# Reading the interface between a minibinder and a PAS/PAC sensor protein

The target, a putative PAS/PAC sensor protein from Geovibrionaceae: MTDFFKQMIEKTSDGIMYVSVDGTIQYWNRGCELIFGISAKQAIGENLDIIIPERHRERHWTGFNKTARTGESAYADKMLSVPALSASGEKLVIEFSMQMIEEGGEVVGFSSIVRNITEKRGK

The starting design, a 70-residue minibinder: GFSSEQLDTALGAAQAYLPEVADFLPGLSERERERAIERMRRELERRAGEAEDEDELEDLADRIAARHAQ

The site combined a largely nonpolar patch, including the target's strand residues L80, V82, P83 and F96, with a basic helical stretch carrying R55, R59 and K66. Binder helix 1 lay against the strands, helix 2 reached toward the target's loop at S73 and A74, and helix 4 offered acidic side chains to target R55 and K91.

Every structure and effect on binding described here came from a model's predictions, not from measurement.

## Helix 1 and the adjoining loop

Round 1 tried L18Y, which was predicted to leave binding about the same. The leucine, in the loop after helix 1, had only grazed target R59. The tyrosine variant could not be placed reliably, so its contacts were uncertain, and the starting design remained the running best.

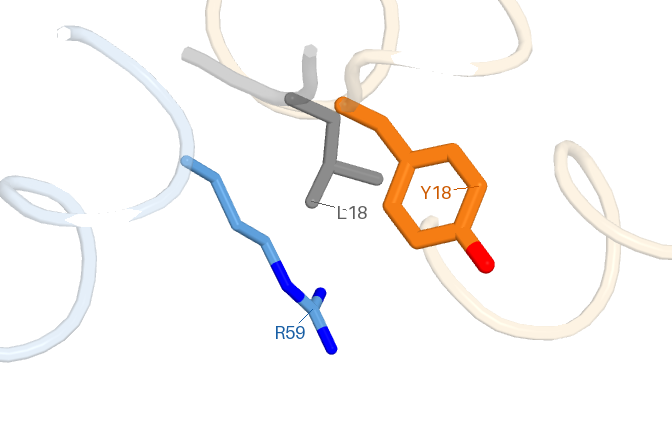
L18Y beside target R59, with the old side chain in gray, the new one in orange and target residues in blue. These views use one predicted model apiece and draw its polar contacts as dashes; some don't hold up in repeat predictions, and the text doesn't count them.

In round 2, A16V was expected to enhance affinity, and it became the running best. Alanine at this helix 1 position had touched only target F96, whereas valine also reached Y75 and V82. Its branched, nonpolar side chain probably filled space that alanine had left open.

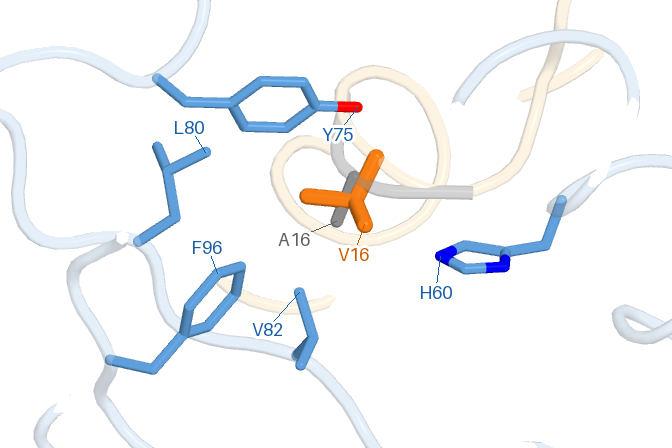
A16V among target H60, Y75, L80, V82 and F96.

A13L, in round 3, was predicted to destabilize the complex severely. One helical turn from binder V16, the alanine had rested against target P83, and with leucine the model found no convincing arrangement. The helix may have sat too close to the target here to admit a larger side chain.

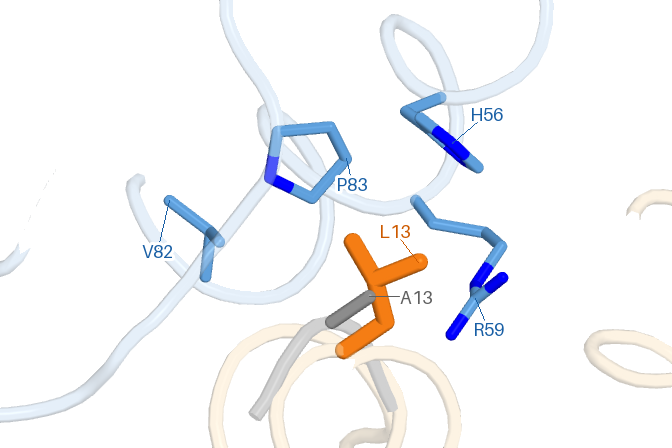
A13L with target H56, R59, V82 and P83.

Round 4 tested Y17F, and the design was far less likely to bind, by the model. This helix 1 tyrosine had nestled among target I52, H56, H60, V82 and P83, hydrogen bonding to the backbone of P83. The variant had no dependable pose, but since phenylalanine lacks only the hydroxyl, that hydrogen bond was probably an important anchor.

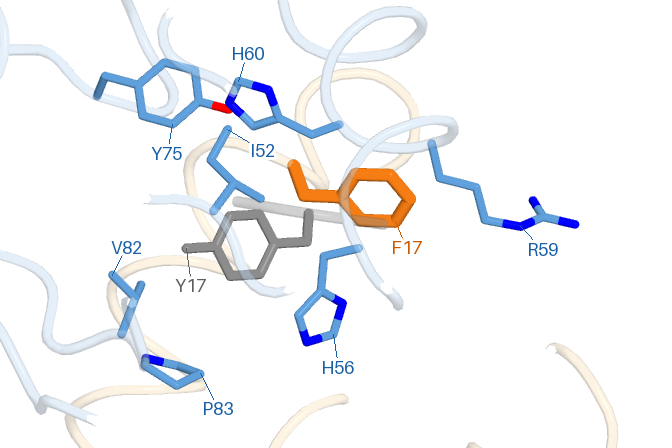
Y17F laid onto the earlier design's pose, with target I52, H56, R59, H60, Y75, V82 and P83.

## Helices 2 and 4 against the target's arginines

P19W followed in round 5 and was predicted to weaken binding sharply. The proline had opened helix 2, lying against target R59 and T62, and the tryptophan variant could not be positioned with confidence. Proline is compact and restricts the backbone, so the mutation may have cost both fit and local shape.

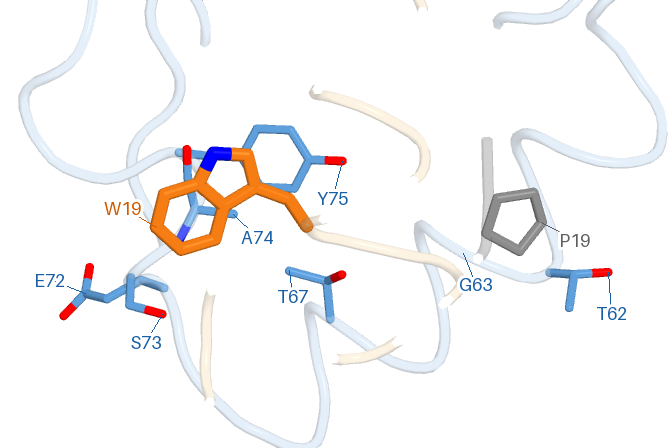
P19W overlaid on the earlier design's pose, with target T62, G63, T67, E72, S73, A74 and Y75.

Round 6 brought E54K, which was predicted to be very harmful. In the running best, this helix 4 glutamate had formed a salt bridge with target R121. No reliable complex emerged with lysine, plausibly because reversing the charge turned attraction into repulsion.

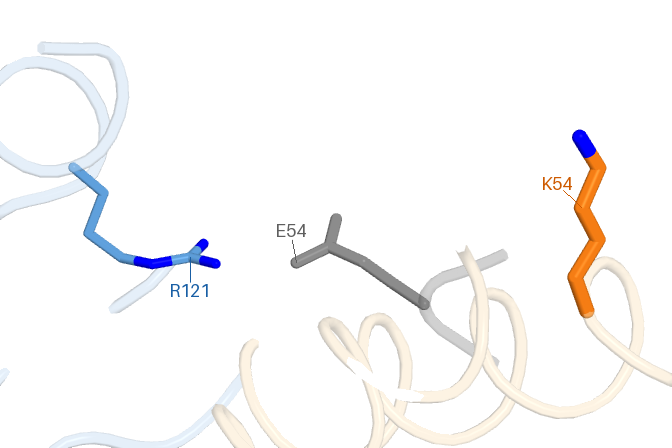
E54K laid onto the earlier design's pose, beside target R121.

In round 7, P19E was expected to reduce affinity greatly. Glutamate might have seemed a natural partner for target R59, which the proline had touched, yet the model settled on no clear pose. Together with the tryptophan result, this suggested that proline's shape mattered more than a possible charge pair.

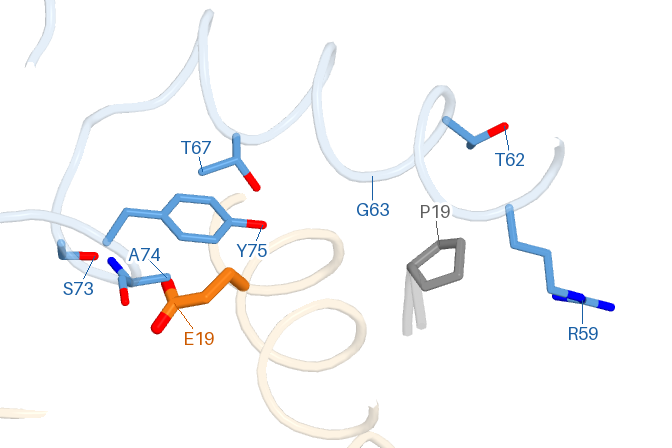
P19E overlaid on the earlier design's pose, with target R59, T62, G63, T67, S73, A74 and Y75.

## The edges of the site

Round 8 introduced E5S, which was predicted to strengthen binding and was carried forward. Near the start of helix 1, the glutamate had leaned on target R121 without forming a salt bridge. Serine kept that contact and added a hydrogen bond to the arginine. Either the new bond or the removal of a poorly placed carboxylate could have accounted for the gain.

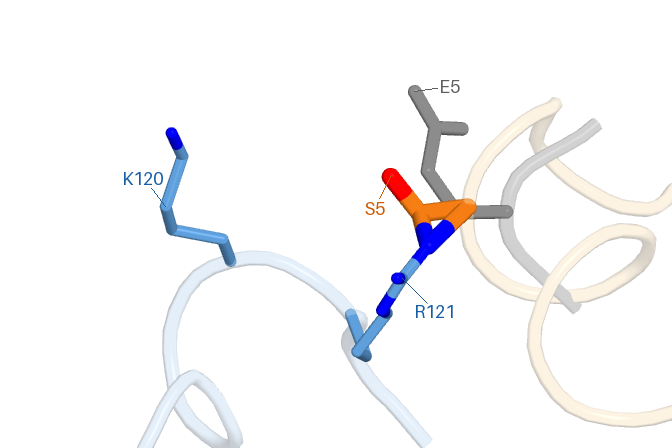
E5S near target K120 and R121.

With P26L in round 9, the complex was predicted to be greatly stabilized, giving a new running best. This helix 2 proline had met only target A74, while leucine lay along E72, S73 and A74. Elsewhere, binder L18 gained contact with target R59, and binder L25 lost its contact with target A74. Leucine probably covered the target's loop better, and removing a proline from within a helix may also have eased strain.

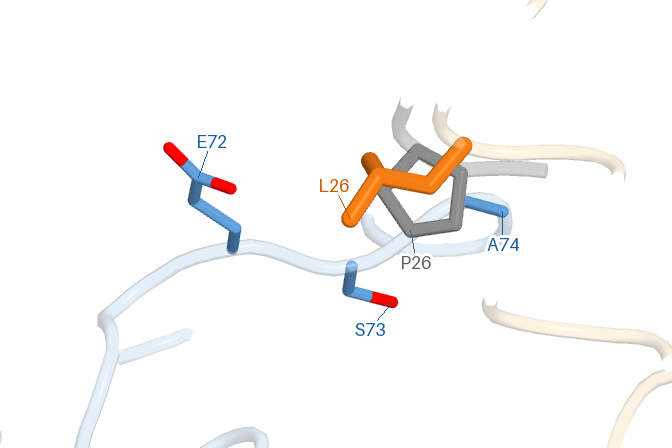
P26L alongside target E72, S73 and A74.

## Around the target's basic helix

Round 10 combined P19R/D55L, and by the model the result was much less likely to bind. The mutations removed both the proline resting on target R59 and T62 and a helix 4 aspartate paired with target K91. No trustworthy pose remained. The earlier substitutions made position 19 a suspect, but the two effects could not be separated.

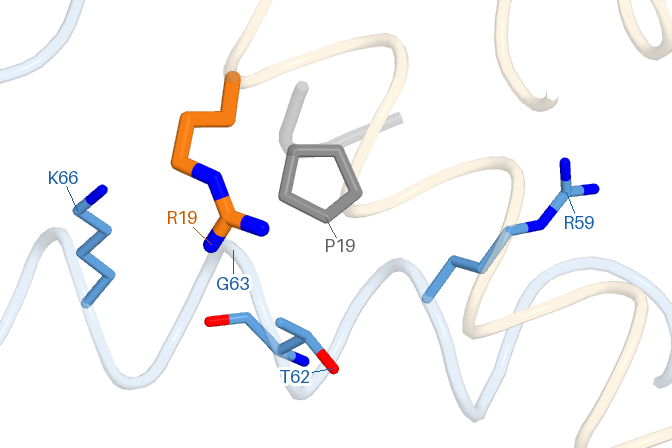
P19R laid onto the earlier design's pose, with target R59, T62, G63 and K66.

Round 11 combined L18N/D59Y, a pair predicted to be helpful, and both mutations joined the running best. Asparagine kept leucine's contact with target R59 and added a hydrogen bond, a suitable role for an amide beside arginine. On helix 4, binder D59 had formed a salt bridge with target R55, whereas the tyrosine found no consistent partner. Binder D55 now paired with that arginine, and binder E58 came against target P83. The new hydrogen bond was a plausible contributor, but neither mutation was tested alone.

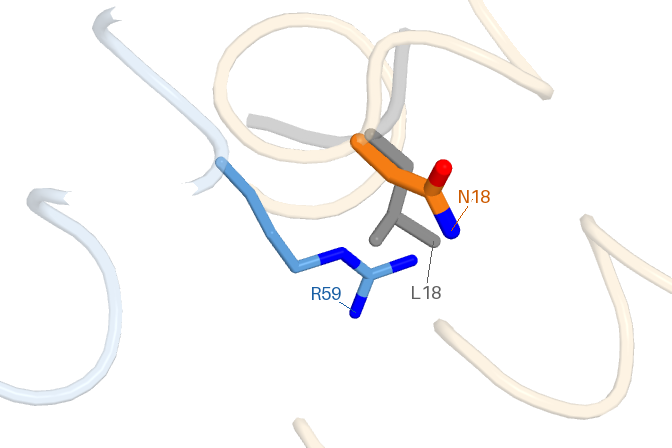
L18N beside target R59.

## Helices 1 and 4 across the site

Q6A/Q15L, in round 12, was predicted to weaken binding and was not kept. Both positions lay in helix 1, where residue 6 merely brushed target R121 before and after. Residue 15 traded its contact with target L80 for packing and a backbone hydrogen bond with target Y75.

Binder A22 and L25 also reached that tyrosine, while binder V16 shifted from it to target L80. On helix 4, D55 lost its salt bridge to target R55, and E58 left target P83. The new contacts apparently did not repay those losses, though neither mutation could be singled out.

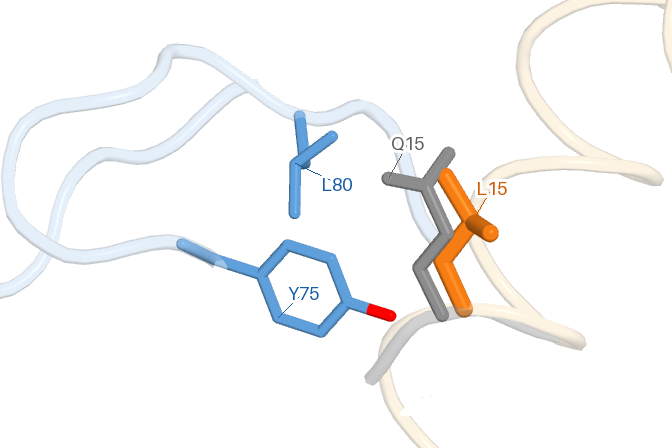
Q15L with target Y75 and L80.

In round 13, E58Q was expected to reduce affinity. The glutamate had formed a salt bridge with target R55 and lain against P83, while the similarly sized but neutral glutamine only skimmed target H56. Binder Q15, Y17 and N18 also lost their packing against target L80, I52 and R59, respectively. The charge may therefore have helped seat the wider interface.

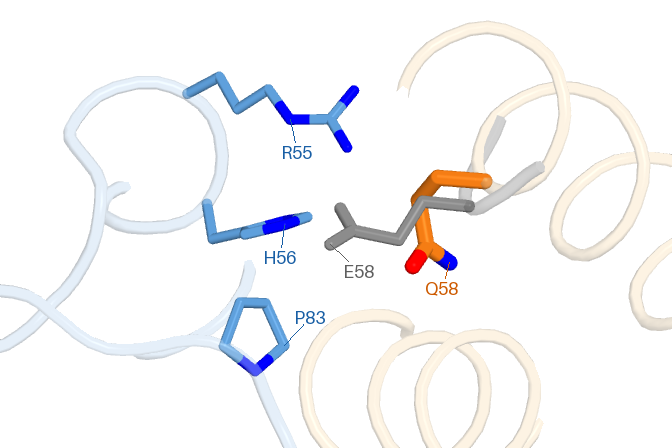
E58Q near target R55, H56 and P83.

Round 14 tried S5K, which was predicted to be harmless but no improvement, so serine stayed. In the running best, serine still touched target R121 but no longer hydrogen bonded to it, and lysine made only glancing contact with target E119. This hinted that the earlier gain at position 5 owed more to losing glutamate than to a particular serine contact.

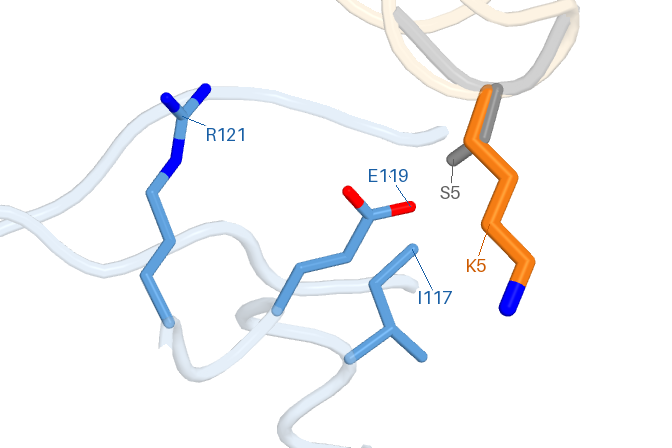
S5K with target I117, E119 and R121.

E58W, in round 15, was predicted to destabilize the complex. Tryptophan preserved the contact with target P83 but gave up the salt bridge to target R55. As with glutamine, the likely cost was the missing negative charge, for which a large aromatic surface did not compensate.

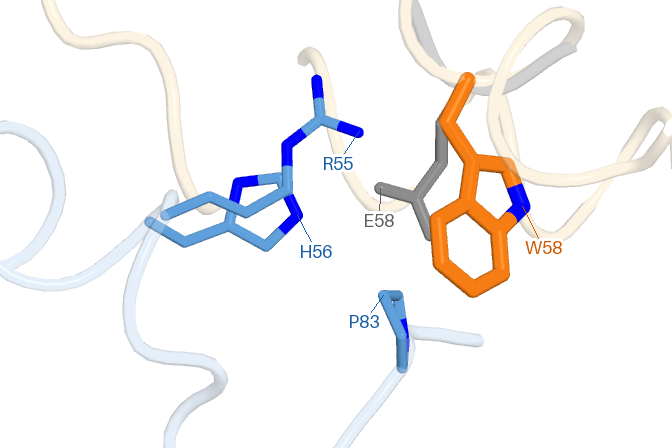
E58W near target R55, H56 and P83.

Round 16 tested V16K, and binding was predicted to weaken drastically. Valine had been tucked against target Y75, V82 and F96, and the lysine variant could not be placed convincingly. A long, charged side chain was probably costly to bury among those aromatic and aliphatic neighbors.

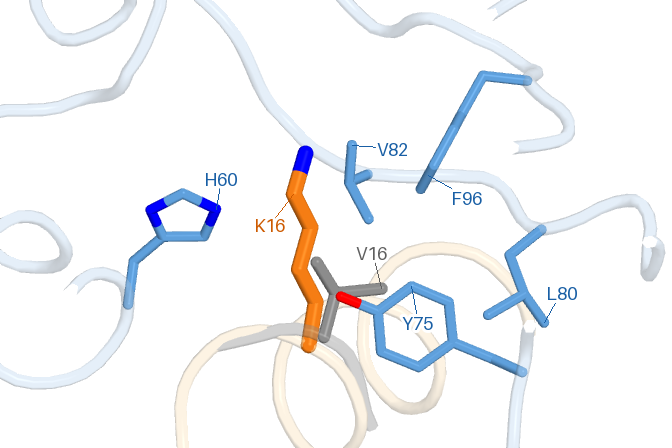
V16K laid onto the earlier design's pose, with target H60, Y75, L80, V82 and F96.

## The whole interface

The best design overall came from round 11 and carried E5S/A16V/L18N/P26L/D59Y. By the model, it was far more likely to bind than the starting design, and its interface was predicted with confidence.

Its sequence: GFSSSQLDTALGAAQVYNPEVADFLLGLSERERERAIERMRRELERRAGEAEDEDELEYLADRIAARHAQ

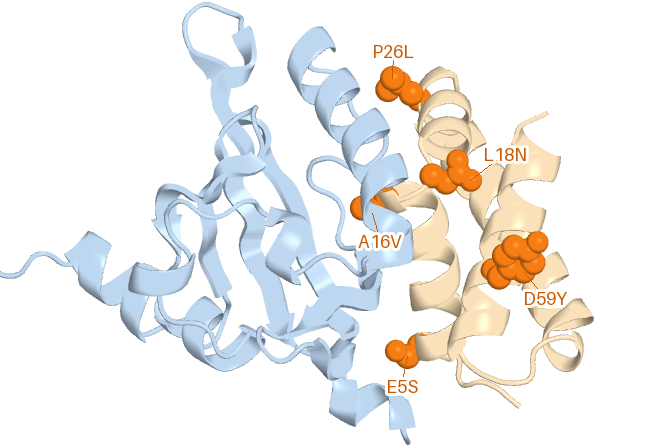
The whole final complex, with the target in pale blue, the binder in pale orange and the side chains that differ from the start as orange spheres.

At the center of the site, the predictions favored a close fit from binder helix 1. That meant a small alanine at 13 against target P83, a compact nonpolar valine at 16 against target Y75, V82 and F96, and a tyrosine at 17 whose hydroxyl reached the target's backbone. On helix 2, they favored proline at 19 but leucine at 26, along the target's loop.

Facing the target's basic residues, they favored acidic side chains on helix 4, most clearly E54 for target R121 and E58 for target R55. Support for binder N18, D55 and Y59 was less direct because it rested on paired mutations, while position 5 accepted either serine or lysine. The changes to avoid, by these predictions, were added bulk at 13, a positive charge at 16, loss of the hydroxyl at 17, replacement of the proline at 19, and loss of the negative charge at 54 or 58.